Student: The target is an APOBEC-like N-terminal domain-containing protein from Bacteroides.

Target sequence: MKSLYLIVICFLFFSCNHNTRRNKQIVDWIGTTISIPQHIDTICVHPTNKNFDLKHKESYKILVYVDSIACTSCNLDLYLWNELITETSKEISNKVTFLFYCQPRSEERNALRNLMKRDRFLLPIYIDEYNKIGIQNNFIKEFNYECFLLDQENKILLIGDPTQNMKLWNLYKETIKSNHI

Starting minibinder: GLSPEERIQEKHKEFLKILRKQLEIMLEAANAGDKSEEQKAKNEAAVEVGLKELGRRFMAREYAALAQ

The predicted pose of the binder on its target:
């Protein structure tokens, strides 16, 4: 009982500083260029999906990053991502590529594969076992789970999970459609 | 068409528009719940400082790229 109250009180105090940390992340990272590693193995539950990566060289990218500390199956709500992917295929399909870079632990991989089947998630998930993308971009100091909108040169335009905020998702779409930055 | 400098100015205008919208979305989330007027004012000031600094960095990067 007493430890629960202490945990709740500490949580309330720390929530006051959250905006300052997010503002600093935006200021530090917006406009920087992401290095996307090549030759990363994938999990894909759709056996006929091949050569999809060739389409995204000249497109905007929505990069989803989940490190080994975060629970991949807990943080990736694949049903919600499917809704966004489906919406973009109708409105902006030739302008954006979705990239999922994750480091699921070995025991987590079958659960992830089962979730991809259950939710009919057809895109590959890059299994970046050694966290190449996180290390070469210094993400390990900042993020466990994060989403980025990248321009055609992989420059960060927006930061934040659009499955959790419809205004942010609308801003993602508006930014991609504007094609000016 | 547009000169290189005019393209940079148009890019700058669009960049600031998108950035302000992003920071306002975050400001709305940060001000959710029972926040004091003092805390809301601090959050708003942080948005304006961020816009100014990022706008300056964007222009510096664009002009550096043009010089190459």
């Amino acid at each position: 009982m007493k430890s629960l109250y202490l945990i709740v009180i500490c949580f309330l105090f720390f929530s006051c500083n959250h905006n300052t940390r997010r503002n600093k992340q935006i200021v530090d990272w917006i406009g920087t260029t992401i290095s996307i590693p090549q030759h990363i193995d994938t999990i894909c539950v759709h056996p006929t999906n091949k050569n999809f990566d060739l389409k995204h060289k000249e497109s905007y990218k929505i990069l989803v990053y989940v490190d080994s500390i975060a629970c991949t199956s807990c943080n990736l709500d694949l049903y919600l991502w499917n809704e966004l992917i489906t919406e973009t295929s109708k409105e902006i399909s030739n302008k954006v590529t979705f990239l999922f870079y994750c480091q699921p632990r070995s025991e987590e991989r079958n659960a992830l594969r089962n979730l991809m089947k259950r939710d009919r998630f057809l895109l590959p998930i890059y299994i970046d076992e050694y966290n190449k993308i996180g290390i070469q971009n210094n993400f390990i100091k900042e993020f466990n789970y994060e989403c980025f909108l990248l321009d055609q040169e992989n420059k960060i335009l927006l930061i934040g999970d659009p499955t959790q905020n419809m205004k942010l998702w609308n801003l993602y779409k508006e930014t991609i459609k504007s094609n000016h930055i | 068409g547009l000169s290189p400098e005019e393209r940079i100015q148009e890019k700058h205008k669009e960049f600031l528009k998108i950035l302000r919208k992003q920071l306002e979305i975050m400001l709305e989330a940060a001000n959710a719940g029972d926040k004091s007027e003092e805390q809301k004012a601090k959050n708003e000031a942080a948005v304006e400082v961020g816009l100014k600094e990022l706008g300056r960095r964007f222009m510096a990067r664009e002009y550096a790229a043009l010089a190459q």

Tutor: All structures and binding changes here are computed predictions, not laboratory measurements.

Student: The first replacement is R61K. In the binder's second helix, R61 rests against target G31. Can lysine stand in?

Tutor: The design ranks lower than the starting baseline. K61 keeps the positive charge and hydrogen-bonds to the backbone of target G31, so arginine's reach or broad, flat tip may matter beyond charge alone.

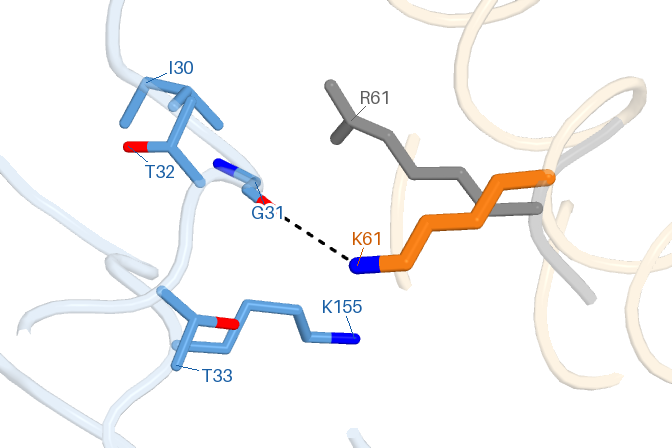
R61K near target I30, G31 and K155, with the old side chain gray, the new one orange and target residues blue. The close-ups each come from a single predicted structure, whose polar contacts are dashed; the text goes by what most predictions agree on, which may be fewer bonds.

Student: What about L23V/E62Q? Binder L23, in the first helix, grazes target N23 and I26, while E62, in the second, forms a salt bridge with target K155.

Tutor: Predicted affinity decreases. Neither new residue keeps a steady target contact. The shorter valine or the loss of the charge pair could be responsible, but their effects cannot be separated.

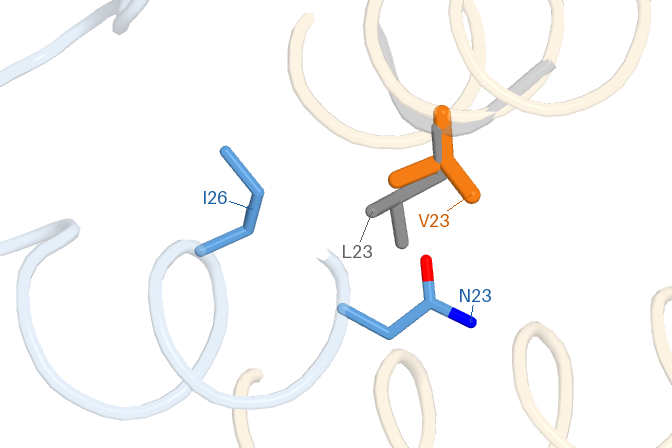
L23V beside target N23 and I26.

Student: Next is G50A, in the second helix, where glycine only brushes target V27.

Tutor: This design ranks far higher and becomes the baseline. A50 only lightly touches target N23 and V27, but binder L19 now meets target I30, and binder R57 lies against target V27. Alanine favors helices more than glycine does, so it may steady this segment and help other residues settle.

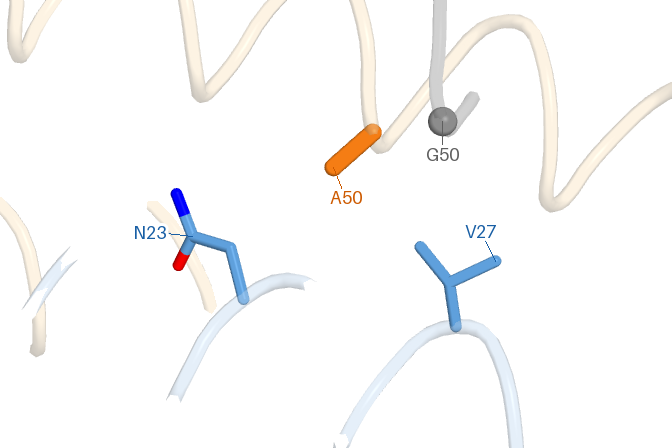
G50A beside target N23 and V27.

Student: With A50 carried forward, what does I25F/M26Q do? In the first helix, I25 contacts target K167 and L171, and M26 contacts target R22 and I26.

Tutor: The predicted effect is strongly negative. Both positions keep their partners, and F25 adds target L168, but binder R57 loses its salt bridge to target D28. Phenylalanine may be too bulky, or glutamine too polar beside target I26; neither is tested alone.

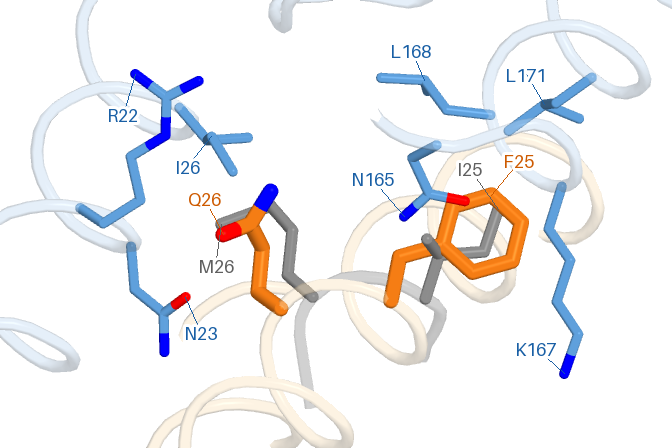
I25F/M26Q among target R22, I26, K167, L168 and L171.

Student: And R57H? This second-helix arginine lies against target V27, hydrogen-bonds to its backbone and pairs with target D28.

Tutor: It is predicted to be very damaging. H57 only skims those two residues. Histidine is shorter and mostly uncharged, so it probably cannot reproduce arginine's combination of packing, hydrogen bonding and charge pairing.

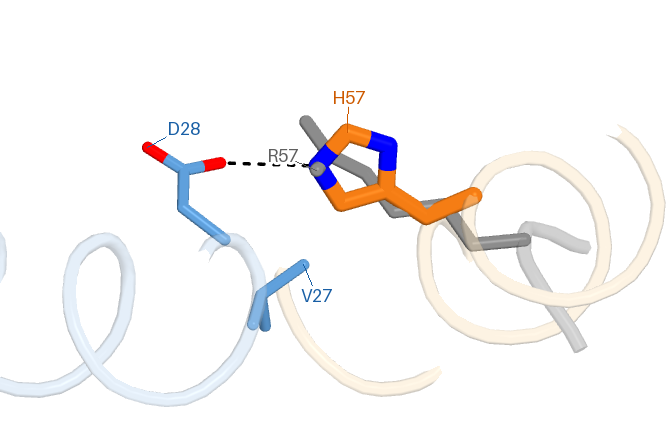
R57H beside target V27 and D28.

Student: N43H changes a second-helix residue that makes only glancing contact with target N17 and N19. How does it fare?

Tutor: It ranks far below the baseline. H43 has no steady target partner, and despite gains elsewhere, binder L19, E53 and L54 lose contact with target I30, V27 and I26, respectively. Asparagine may help seat the helix, though its own faint contacts do not explain so large an effect.

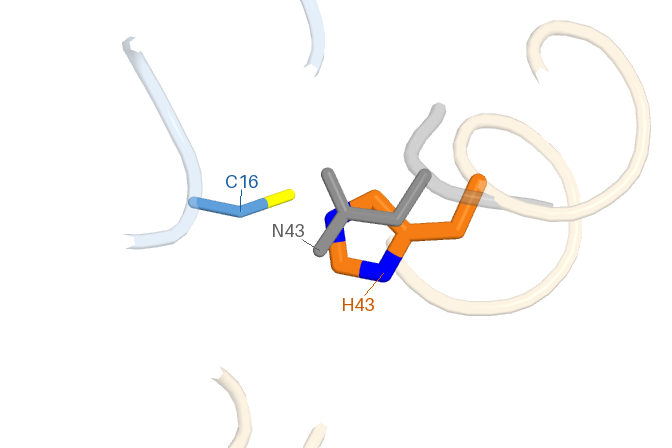
N43H near target C16, with the old binder laid onto the new pose.

Student: What happens with E28N? Binder E28, in the first helix, has a salt bridge to target K167.

Tutor: Predicted affinity decreases sharply. N28 makes no lasting contact and the binder shifts, separating its I25 from target K167 and its M26 from target R22. The charge pair probably anchors this end of the helix, which a shorter, neutral side chain cannot do.

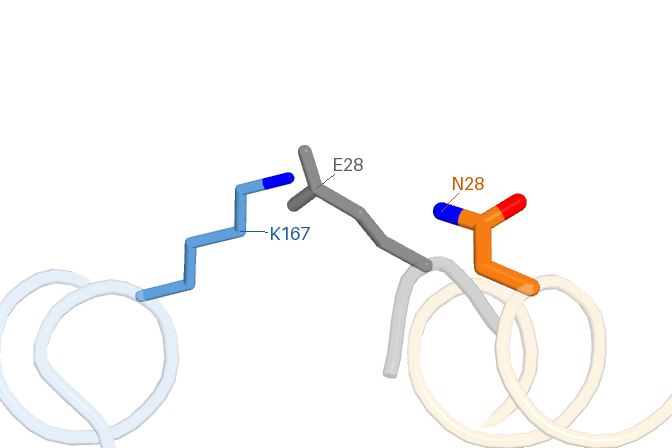
E28N beside target K167.

Student: N43L returns to the asparagine that brushes target N17 and N19. What does leucine do there?

Tutor: The predicted effect is negative. L43 finds no steady partner, and binder E53 and R57 lose their packing against target V27. Both histidine and leucine fall short, suggesting a preference for a small polar residue.

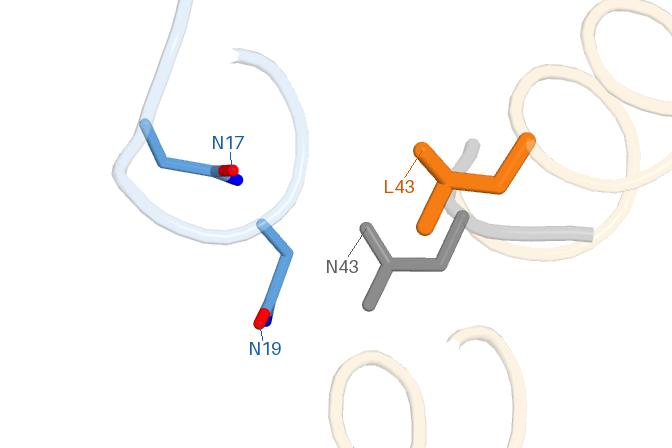
N43L near target N17 and N19.

Student: How about A46L? This second-helix alanine just reaches target N23.

Tutor: That design ranks lower. L46 meets target C10 and F14 in a shifted pose, while binder M26 loses target R22 and binder A30 loses target N19. The new hydrophobic contacts seem to come at the expense of the existing fit.

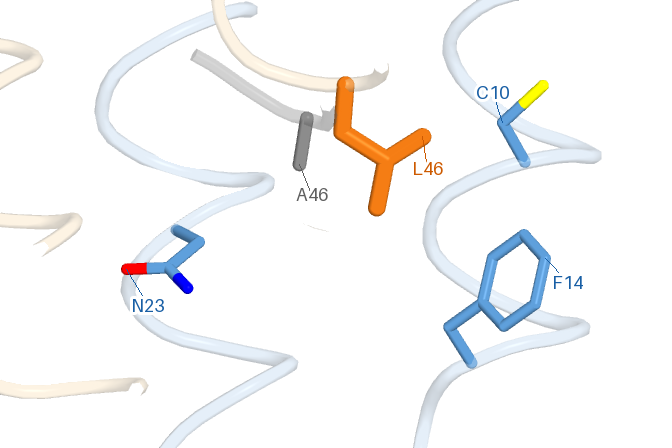
A46L with target C10, F14 and N23.

Student: Then comes R57M, replacing the arginine that engages target V27 and D28 with another long side chain.

Tutor: Predicted affinity decreases greatly. M57 still rests against target V27 but forms neither the backbone hydrogen bond nor the salt bridge. Together with the histidine result, this suggests that the position needs arginine's charged, hydrogen-bonding tip as well as its length.

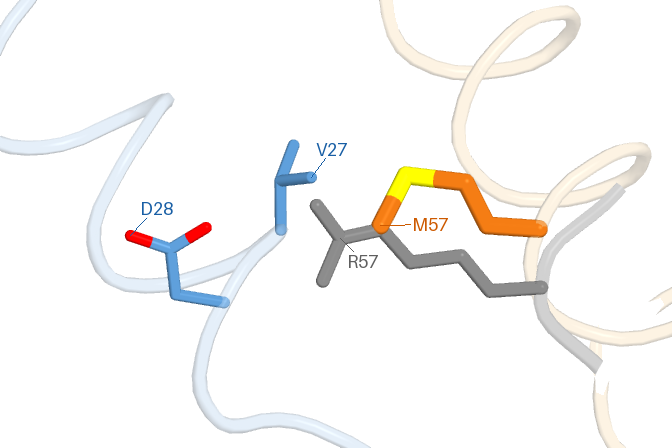
R57M beside target V27 and D28.

Student: What of R61I? In this baseline, binder R61 touches target G31 and hydrogen-bonds to the backbone of target I30.

Tutor: The replacement is predicted to be damaging. I61 has no persistent target contact. Isoleucine is short and its side chain cannot donate a hydrogen bond; since lysine also ranks lower, arginine's particular geometry probably suits this target loop.

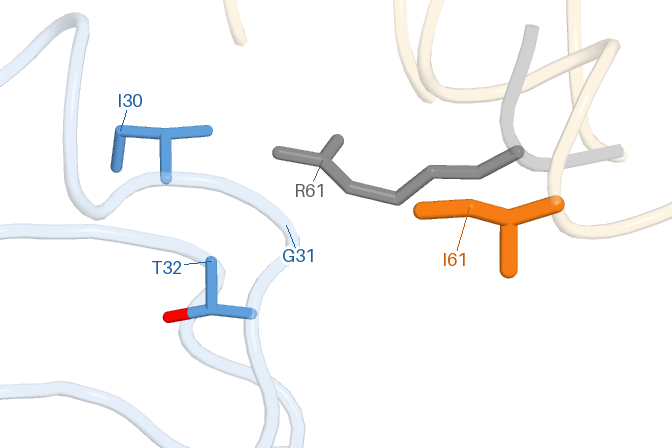
R61I near target I30, G31 and T32.

Student: A46F puts an aromatic ring where the binder's alanine grazes target N23. What is the prediction?

Tutor: It ranks higher, so F46 joins A50 in the baseline. The ring lies against target F13, N23 and V27, and binder I18 gains target L158 and T175, although some other contacts are lost. Given the leucine result, hydrophobicity alone seems insufficient; a flat ring may fit this surface better.

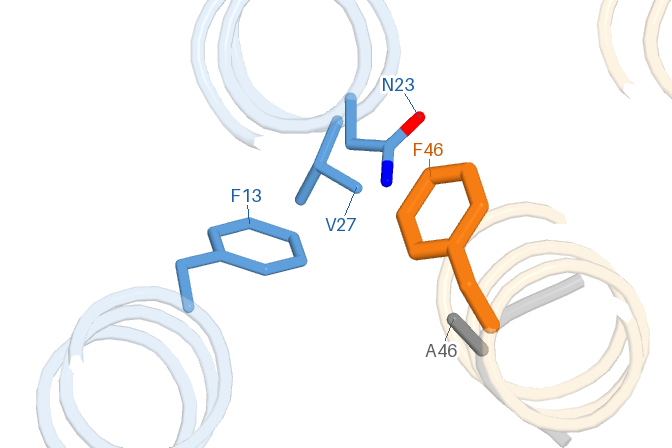
A46F with target F13, N23 and V27.

Student: Next is Q22L. Binder Q22, in the first helix, sits against target L158 and hydrogen-bonds to the backbone of target L157 and I159.

Tutor: It is predicted to be tolerated, ranking about level, and the baseline keeps Q22. L22 retains the contact with target L158 without the hydrogen bonds, and binder L23 gains target I26. Nonpolar packing may offset the lost bonds, whose net value can be modest because polar groups must shed water to form them.

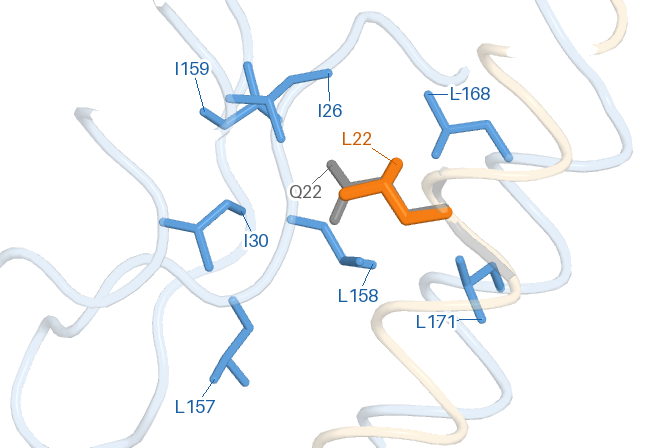
Q22L among target I26, L157, L158 and I159.

Student: And Q22L/M26L? That changes the same glutamine, beside target L157 to I159, and the methionine touching target R22 and I26.

Tutor: This design ranks far lower, and its placement is too uncertain to describe contacts. Since Q22L alone is tolerated, suspicion falls on M26L or on the combination. Both designs that replace binder M26 rank far lower, hinting that its flexible, nonpolar chain matters, but neither isolates it.

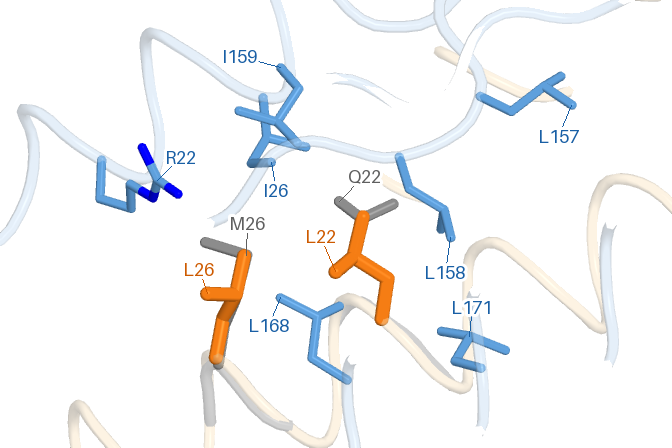
Q22L/M26L laid onto the earlier design's pose, near target R22, I26, L157, L158 and I159.

Student: What about L19Q/K21R, both in the first helix? L19 currently has no steady target contact, while K21 lies against target L171 and E174 and forms a salt bridge with the latter.

Tutor: The pair is predicted to be advantageous and is carried forward. Q19 contacts target I30 and hydrogen-bonds to the backbone of target L157, a bond that binder Q22 gives up. R21 keeps target L171 but loses E174, while the second helix gains packing against target I26 and V27. Glutamine's ability to bond to a strand backbone is a plausible contributor, but neither replacement can be credited alone.

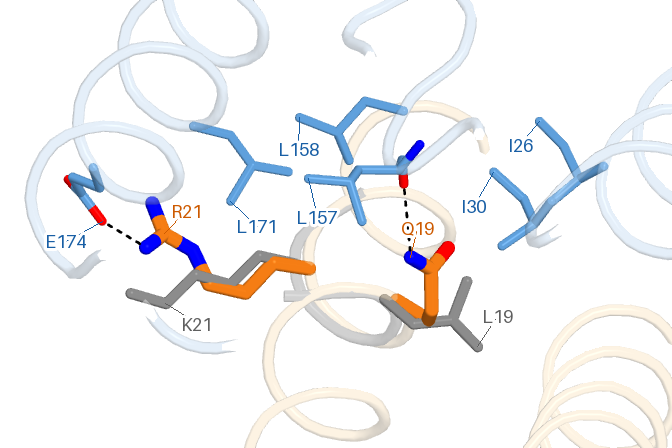
L19Q/K21R among target I30, L157, L171 and E174.

Student: Which design is best overall?

Tutor: The one carrying L19Q/K21R/A46F/G50A. It ranks far above the start, and its interface is predicted with confidence.

Final sequence: GLSPEERIQEKHKEFLKIQRRQLEIMLEAANAGDKSEEQKAKNEAFVEVALKELGRRFMAREYAALAQ

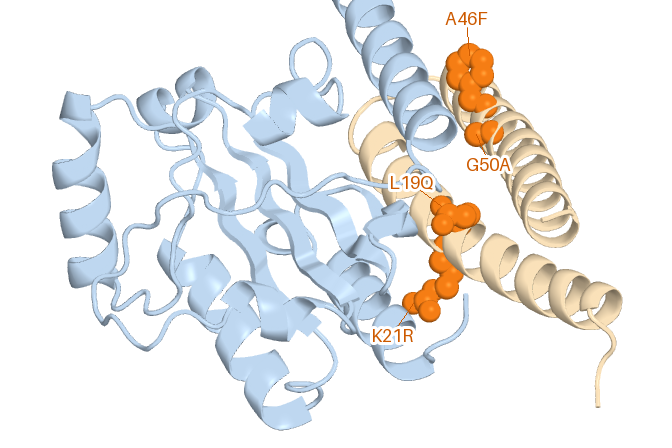
The final complex, with the target pale blue, the binder pale orange and side chains that differ from the start as orange spheres.

Student: So what does this target want from a binder?

Tutor: The predictions favor two helices that cover its nonpolar patches, secured by well-placed polar groups. On the first, binder I25 covers target K167, L168 and L171, binder M26 meets target R22 and I26, and binder F15 and I18 touch target I30 and I181, respectively. Acidic E28 pairs with target K167. Glutamines at binder positions 19 and 22 bond to the target's strand backbone, though leucine alone at 22 is tolerated in the design tested.

On the second helix, the predictions favor an aromatic ring at 46, alanine over glycine at 50, and arginine at both 57, facing target V27 and D28, and 61, facing target G31. Nonpolar L54 covers target I26, V27 and I30.

They disfavor removing the charge at binder positions 28 or 57, lysine or isoleucine at 61, histidine or leucine at 43, and leucine at 46. The pairs L23V/E62Q, I25F/M26Q and Q22L/M26L are also predicted to be damaging, although each replacement's share remains uncertain.